User: How can a binder grip a beta-sheet face where acidic side chains lie among neutral polar groups and an exposed tyrosine? The target is a polyhydroxyalkanoic acid system family protein from a Xanthomonadales bacterium, and the binder is a nanobody.

Target: MSSILIIHQHNCSKNEACQRAEHMLDDIANDYNLKIEHDGDGQIYFSGSGIQGEVEINHEEIHISASLGFLMLAFKPIISDKIKNKLEEIF

Starting nanobody: EVQLVESGGGLVQAGGSLRLSCAASGSILGINSMRWYRQAPGKQRELVASIRISGSIKYVDSVKGRFTISRDNAENTLYLQMNSLKPEDTAVYYCWDPLAFLGPPGYWGQGTQVTVSS

Modelled complex:
């Protein structure tokens, strides 16, 4: 199993960071047909299409952990770069 | 897919200690959050402790200062150290990967029974 691990700083409130991350995940879910569950307190889970993972938003950082299934391994650099670029765009 | 096996429970007198273990197949390393739940007879499962992907830890108020959640990524194992046990801690304890909420139901293991006598 191959993993993408991203830590990104933000300087907005935790609530604002959560709203922005939710919008980012909605966009990604449309692209990759993912199920998303919001667990509150900055915890978001996603799964589908050979990708699964978590987003944790705290007061200073966003942590993203995504696991890629075998069929998605070739796309790991592309997916990682898309996530990083999107985080730069919204934070 | 992750399979979870809890162990370490038993019978202990009030004030005693137990250390629960959760062995995971698949990845439980620092990339997944993990939780401990407990279920007393006739009650719903309740969250006890969680460790998040950042390493941030939360506890339910009734166990703060008495229980410690930890993980060993090299051994792929989650722990719950339970000190100063009380009869109200009596329950079956389960470990849990929150990603399983998105998958089919039935990822709950058998759990491990903790019984605290007065």
């Amino acid at each position: 199993m191959s993993s993408i691990l991203i830590i990104h700083q933000h300087n907005c409130s935790k609530n604002e960071a959560c709203q922005r991350a939710e919008h980012m995940l909605d966009d990604i879910a449309n692209d990759y047909n993912l199920k998303i569950e919001h667990d509150g307190d900055g915890q978001i889970y996603f799964s589908g299409s050979g990708i699964q993972g978590e987003v944790e938003i705290n007061h200073e950082e966003i942590h993203i952990s995504a696991s890629l299934g075998f069929l998605m391994l070739a796309f790991k650099p592309i997916i990682s770069d898309k996530i990083k670029n999107k985080l730069e765009e919204i934070f | 897919e992750v399979q979870l096996v809890e162990s370490g429970g038993g019978l202990v007198q009030a004030g005693g200690s137990l250390r629960l273990s959760c062995a995971a197949s698949g990845s439980i390393l620092g990339i997944n959050s993990m939780r401990w739940y407990r279920q007393a007879p006739g009650k719903q499962r309740e969250l006890v402790a969680s460790i998040r992907i950042s390493g941030s830890i939360k506890y339910v108020d009734s166990v703060k200062g008495r229980f410690t959640i930890s993980r060993d990524n090299a051994e792929n194992t989650l722990y719950l150290q339970m000190n100063s046990l009380k009869p109200e801690d009596t329950a079956v304890y389960y470990c849990w990967d929150p990603l399983a909420f998105l998958g089919p139901p039935g990822y709950w293991g058998q759990g491990t029974q903790v019984t605290v006598s007065s």

Advisor: Covering carboxylates strips away their water, so a binder generally has to supply hydrogen bonds or positive charges in return. All structures and binding effects here are computed, not measured. Numbering is sequential along each chain, not by an antibody scheme.

In the starting model, binder Ser33 in CDR1 hydrogen-bonds to target Glu54, and binder Ser54 in CDR2 to target Glu56. The binder's Arg35 pairs with target Asp39, and its Arg52 and Lys58 with target Asp41. CDR3 covers target Tyr45. Each design is compared with the parent sequence, meaning the best so far.

User: What would you expect from L29R?

Advisor: Expect stronger binding, probably. Binder Leu29 in CDR1 has no lasting contact, whereas arginine lies against target Gln52, forms a salt bridge with Glu54 and makes a backbone hydrogen bond to Ser67. A long, positive side chain plausibly suits this acidic surface. The substitution is kept.

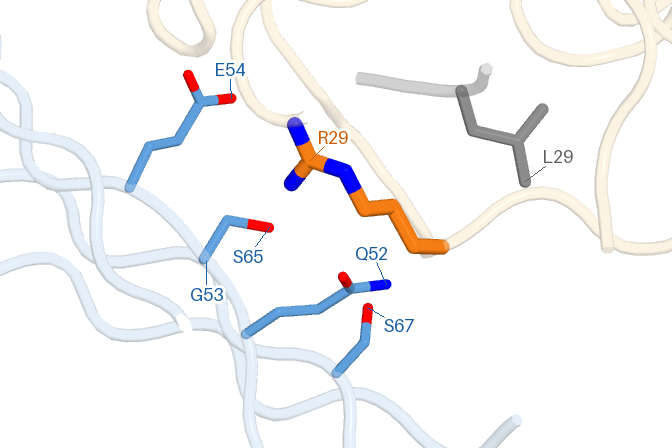
L29R near target Gln52, Glu54 and Ser67, with the old binder laid onto the new pose; the old side chain is gray, the new one orange and target residues blue. Here and below, any dashes link polar atoms that lie close in one sampled model; only those that persist from model to model count as bonds in the text.

User: Does N32F/F101Q compromise binding?

Advisor: No, it is a predicted improvement. Binder residue 32 only grazes target Glu54 before and after, while Gln101 in CDR3 gains a contact with target Glu37 that phenylalanine lacks. Neither substitution can take the credit alone, and both carry forward.

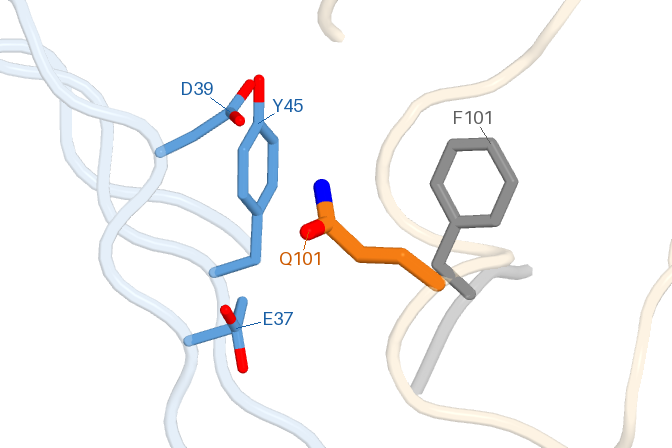
F101Q with target Glu37, Asp39 and Tyr45.

User: Would S33F make the binder better?

Advisor: Probably not; predicted binding is far worse. Binder Ser33 hydrogen-bonds to target Glu54 through both backbone and hydroxyl. Phenylalanine removes the hydroxyl and likely crowds the site, though the design has no reliable bound model to confirm this.

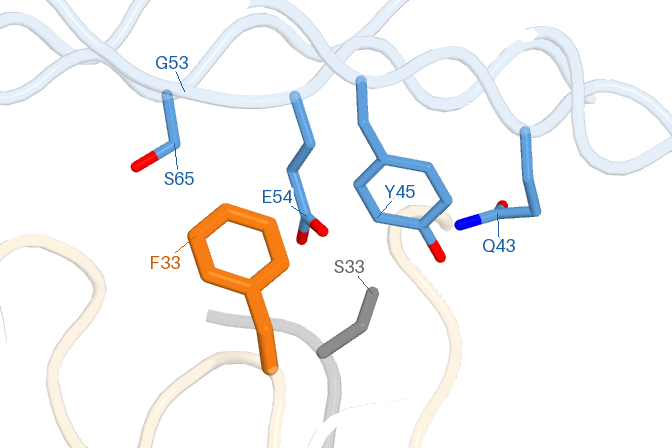
S33F laid onto the earlier pose, near target Tyr45 and Glu54.

User: Is the F32V variant predicted to bind more strongly?

Advisor: No, it is predicted to be comparable. Either side chain only brushes target Glu54, so the ring seems to add little over valine in this parent sequence. Binder Phe32 stays.

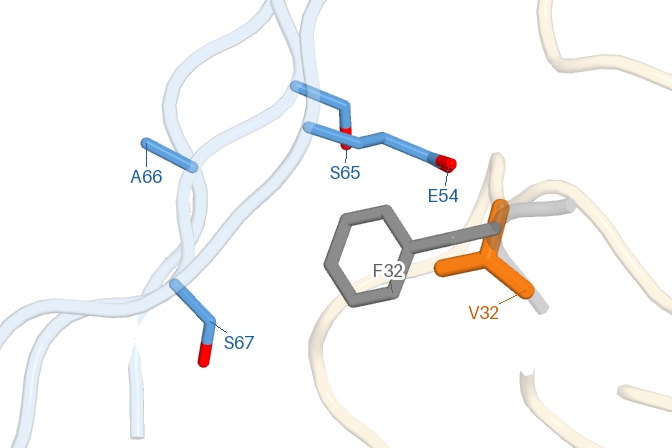
F32V with target Glu54, Ser65, Ala66 and Ser67.

User: What would you expect if R52H were applied?

Advisor: Expect much weaker binding. Binder Arg52 forms a salt bridge with target Asp41 and hydrogen-bonds to its backbone and to Gln43, despite the nearby positive charge of target Lys14. Histidine still rests against target Gln43 and Glu56 but loses those bonds, presumably because it is shorter and mostly neutral. A new hydrogen bond from binder Ser56 to target Glu56 does not compensate.

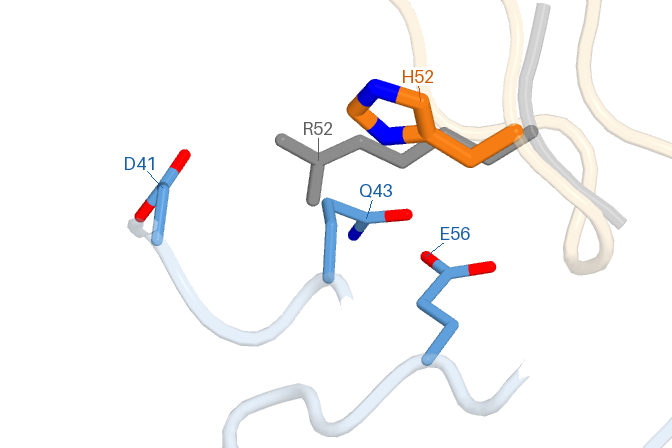
R52H with target Asp41, Gln43 and Glu56.

User: Does S54L compromise binding relative to the parent sequence?

Advisor: Yes, the predicted loss is large. Binder Ser54 hydrogen-bonds to target Glu56 through backbone and side chain and sits against target His63. The leucine design cannot be placed with confidence, but replacing a hydroxyl with bulky hydrocarbon beside a carboxylate is a likely cause.

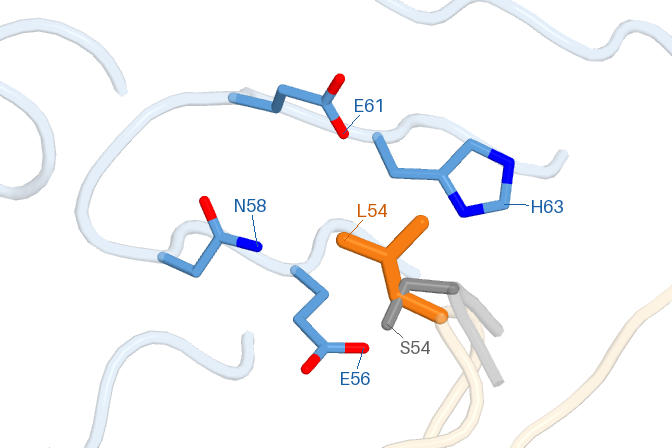
S54L with target Glu56, Asn58, Glu61 and His63.

User: Would S33N/R35I/R52Y/S54P improve the binder?

Advisor: Probably not; it is predicted to be far worse, with no dependable bound arrangement. These substitutions replace the partners of target Glu54, Asp39, Asp41 and Glu56, respectively. Two positive charges disappear, and proline has no backbone NH to donate, but the blame cannot be divided among them.

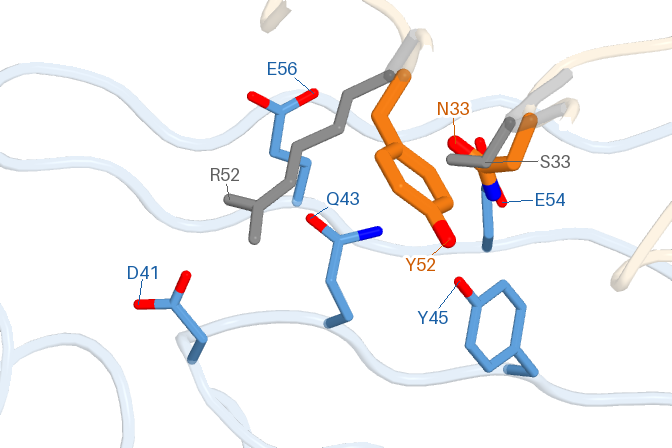
R52Y and S33N laid onto the earlier pose, near target Asp41, Gln43, Glu54 and Glu56.

User: Is I53V/L102G predicted to bind more strongly?

Advisor: No, it is predicted to bind far more weakly. Binder Ile53 lies across target Glu54, Glu56 and His63 through Ser65, while binder Leu102 covers a patch including target Glu37, Tyr45 and Ser47. The smaller replacements hardly reach the surface. The binder shifts, gaining some contacts, but its Leu99 leaves target Tyr45 and its Gln101 leaves target Glu37. Lost nonpolar bulk at either site may be responsible.

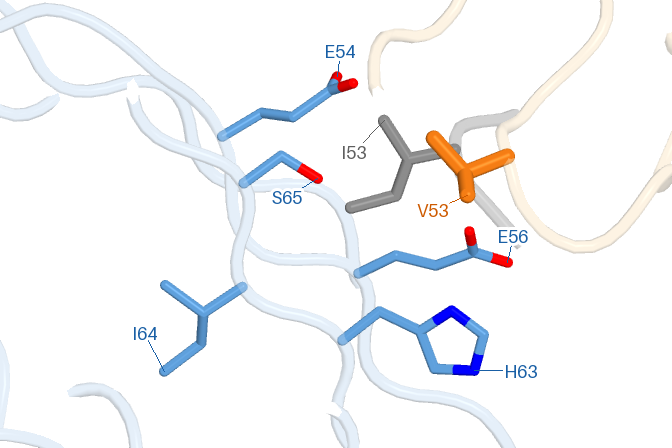
I53V with target Glu54, Glu56, His63 and Ser65.

User: What would you expect from I28D?

Advisor: Expect stronger binding, probably. Binder Ile28 skims target Met1 and Ser67, and aspartate skims only Met1, so the contacts do not explain the gain. A charged group may simply suit a wet edge better. Asp28 joins the parent sequence.

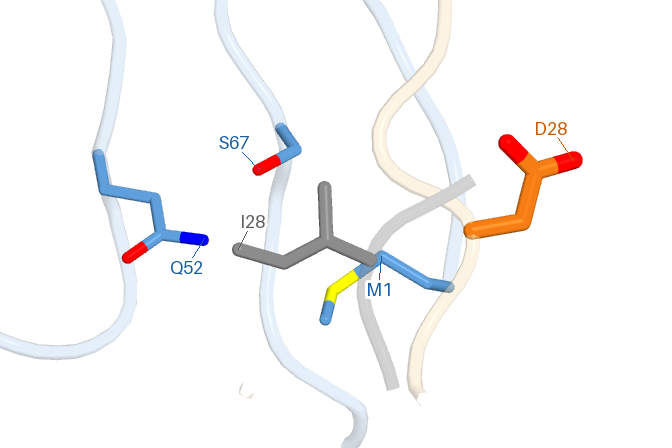
I28D with target Met1, Gln52 and Ser67.

User: Does R29V/R52H compromise binding?

Advisor: Yes, severely, according to the prediction. Binder Arg29 has only glancing contacts in this parent sequence, and valine holds none. His52 keeps contact with target Glu56 but gives up Asp41 and Gln43, and the binder shifts. Since R52H is very damaging alone, the cost of R29V is unclear.

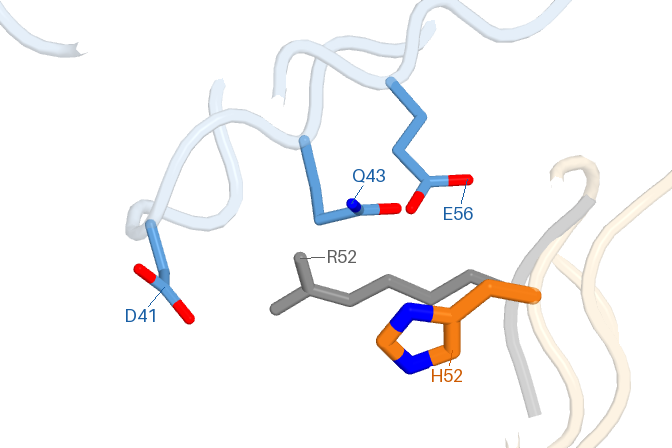
R52H beside target Asp41, Gln43 and Glu56.

User: Would I31M/R52T/I53L/Q101N make the binder better?

Advisor: Probably not; it looks worse in the prediction. Binder Met31 loses the backbone hydrogen bond to target Ser65. Thr52 trades the bonds to target Asp41 and Gln43 for one to Glu56, Leu53 keeps most of isoleucine's contacts, and Asn101 scarcely reaches target Glu37. Binder Arg29 regains its salt bridge to target Glu54, which may soften the loss, but no single effect is isolated.

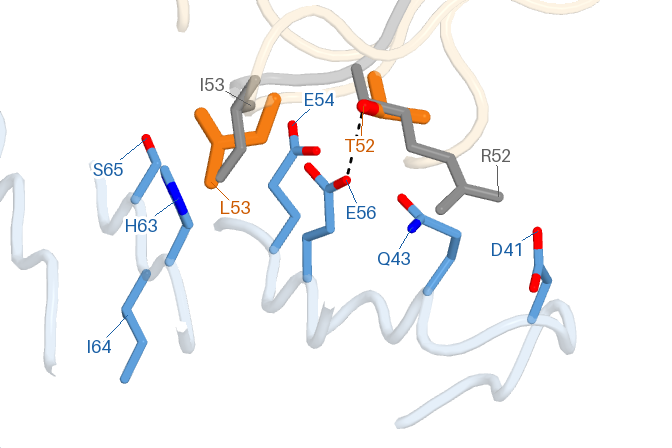
I53L and R52T with target Asp41, Gln43, Glu56 and His63.

User: Is S27N/M34A/Q101F/G103S predicted to bind more strongly?

Advisor: Yes, its modelled binding is stronger. The direct changes are modest: binder Asn27 brushes target Met1, Ser103 brushes target Gln52, residue 34 makes no stable contact either way, and Phe101 gives up target Glu37. Elsewhere, binder Asp28 gains hydrogen bonds to target Ser2 and Ser3, while binder Ile53 and Leu102 lose some packing. The benefit may come indirectly from resettled loops. All four substitutions carry forward.

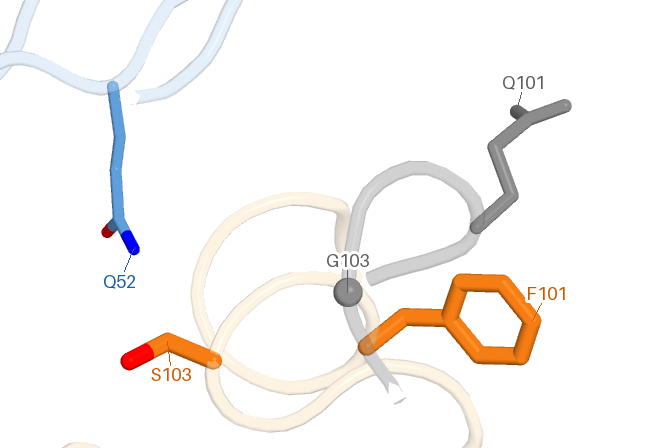
Q101F and G103S with target Gln52, the old binder laid onto the new pose.

User: What would you expect if W96I were applied?

Advisor: Expect much weaker binding. Binder Trp96 rests against target Tyr45, a contact isoleucine does not maintain. The binder shifts, and although its Leu99 and Leu102 gain contacts, its Asp28 loses target Ser2 and Ser3. The large ring probably helps set the whole nanobody's orientation.

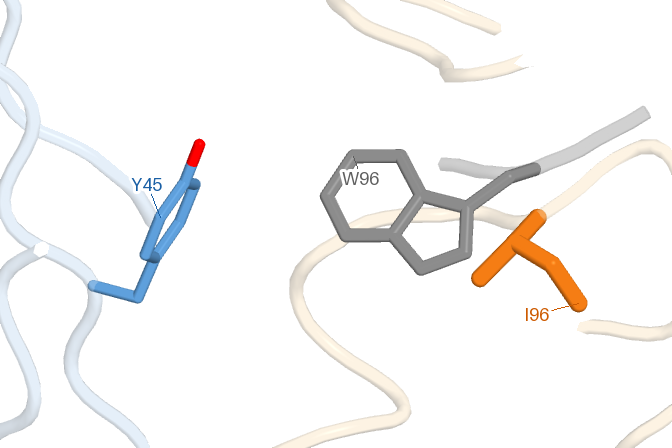
W96I with target Tyr45.

User: Does R29Y/F32L/S54Q/L102M compromise binding?

Advisor: Yes, the predicted loss is large, and no trustworthy complex emerges. In the parent sequence, binder Arg29 contacts target Met1, Phe32 spans target Gly53, Glu54 and Ser65 through Ser67, Ser54 bonds to target Glu56, and Leu102 meets target Tyr45. With all three loops altered, the cause cannot be located.

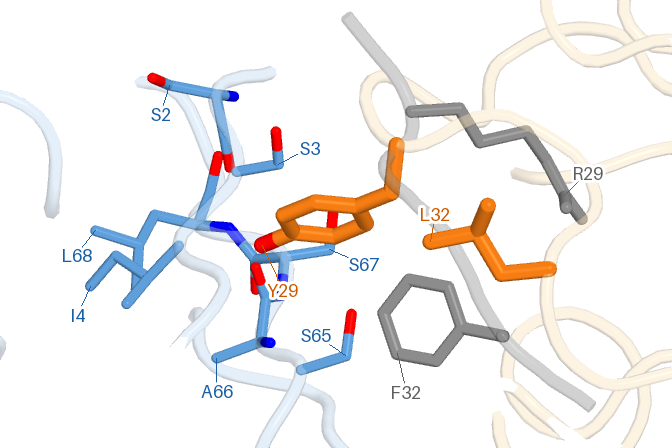
R29Y and F32L laid onto the earlier pose, near target Ser2, Ser3, Ser65 and Ser67.

User: Would R29Y alone make the binder better?

Advisor: Probably not; it is predicted to be far worse. Tyrosine loses arginine's contact with target Met1, and binder Asp28 loses its bonds to target Ser2 and Ser3, despite extra packing by binder Ile31 and Ile53. Arg29 has no salt bridge to the target in this parent sequence, so its value may lie in positioning the loop or in overall charge.

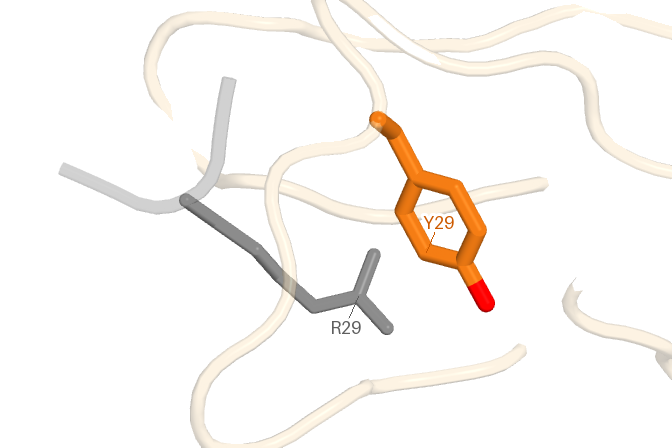
R29Y with the old binder laid onto the new pose and no target residue close enough to draw.

User: Is the F32S variant predicted to bind more strongly?

Advisor: No, it is expected to bind more weakly. Binder Phe32 spreads over two target strands, whereas serine just grazes target Glu54. Binder Asp28 again loses its hydrogen bonds, though binder Ile53 and Phe101 gain contacts. Valine's earlier tolerance may mean that a nonpolar side chain suffices, or that the ring matters only once it lies against the sheet.

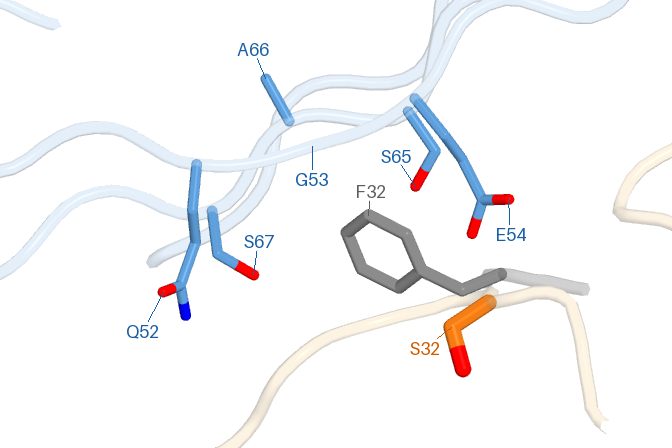
F32S with target Gly53, Glu54, Ser65, Ala66 and Ser67.

User: Which design is best overall, and what does this target want?

Advisor: The best carries S27N/I28D/L29R/N32F/M34A/G103S, with position 101 back at phenylalanine. It is predicted to bind far better than the starting nanobody, with a confidently modelled interface.

Final nanobody: EVQLVESGGGLVQAGGSLRLSCAASGNDRGIFSARWYRQAPGKQRELVASIRISGSIKYVDSVKGRFTISRDNAENTLYLQMNSLKPEDTAVYYCWDPLAFLSPPGYWGQGTQVTVSS

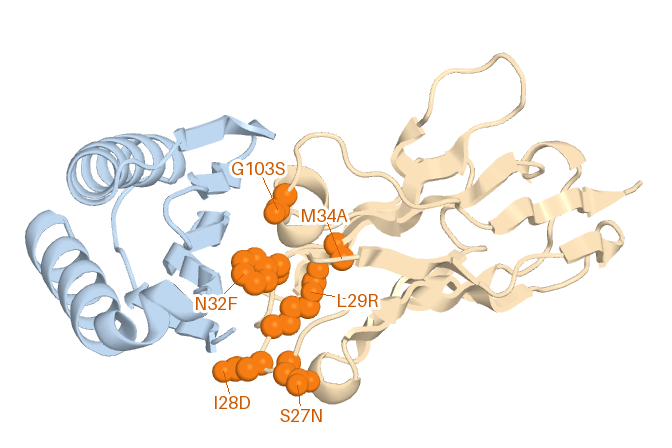
The final complex, with the target pale blue, the binder pale orange and side chains that differ from the start as orange spheres.

The predictions favor a polar core matched to the target's carboxylates. That means small hydroxyl side chains at binder positions 33 and 54 for target Glu54 and Glu56, and a long, positive arginine at 52 for target Asp41. Binder Arg35 and Lys58 add salt bridges, though neither is varied alone.

Around that core, they favor nonpolar bulk: binder Trp96 and Leu102 on target Tyr45, Ile53 against target His63, and Phe32 across the sheet, although Ile53 and Leu102 are only shrunk together. Near the target's N-terminus, they favor binder Asp28 with Arg29 beside it.

They argue against large hydrophobic replacements for the two core serines, histidine at 52, tyrosine at 29, serine at 32, and trimming the side chains that cover target Tyr45.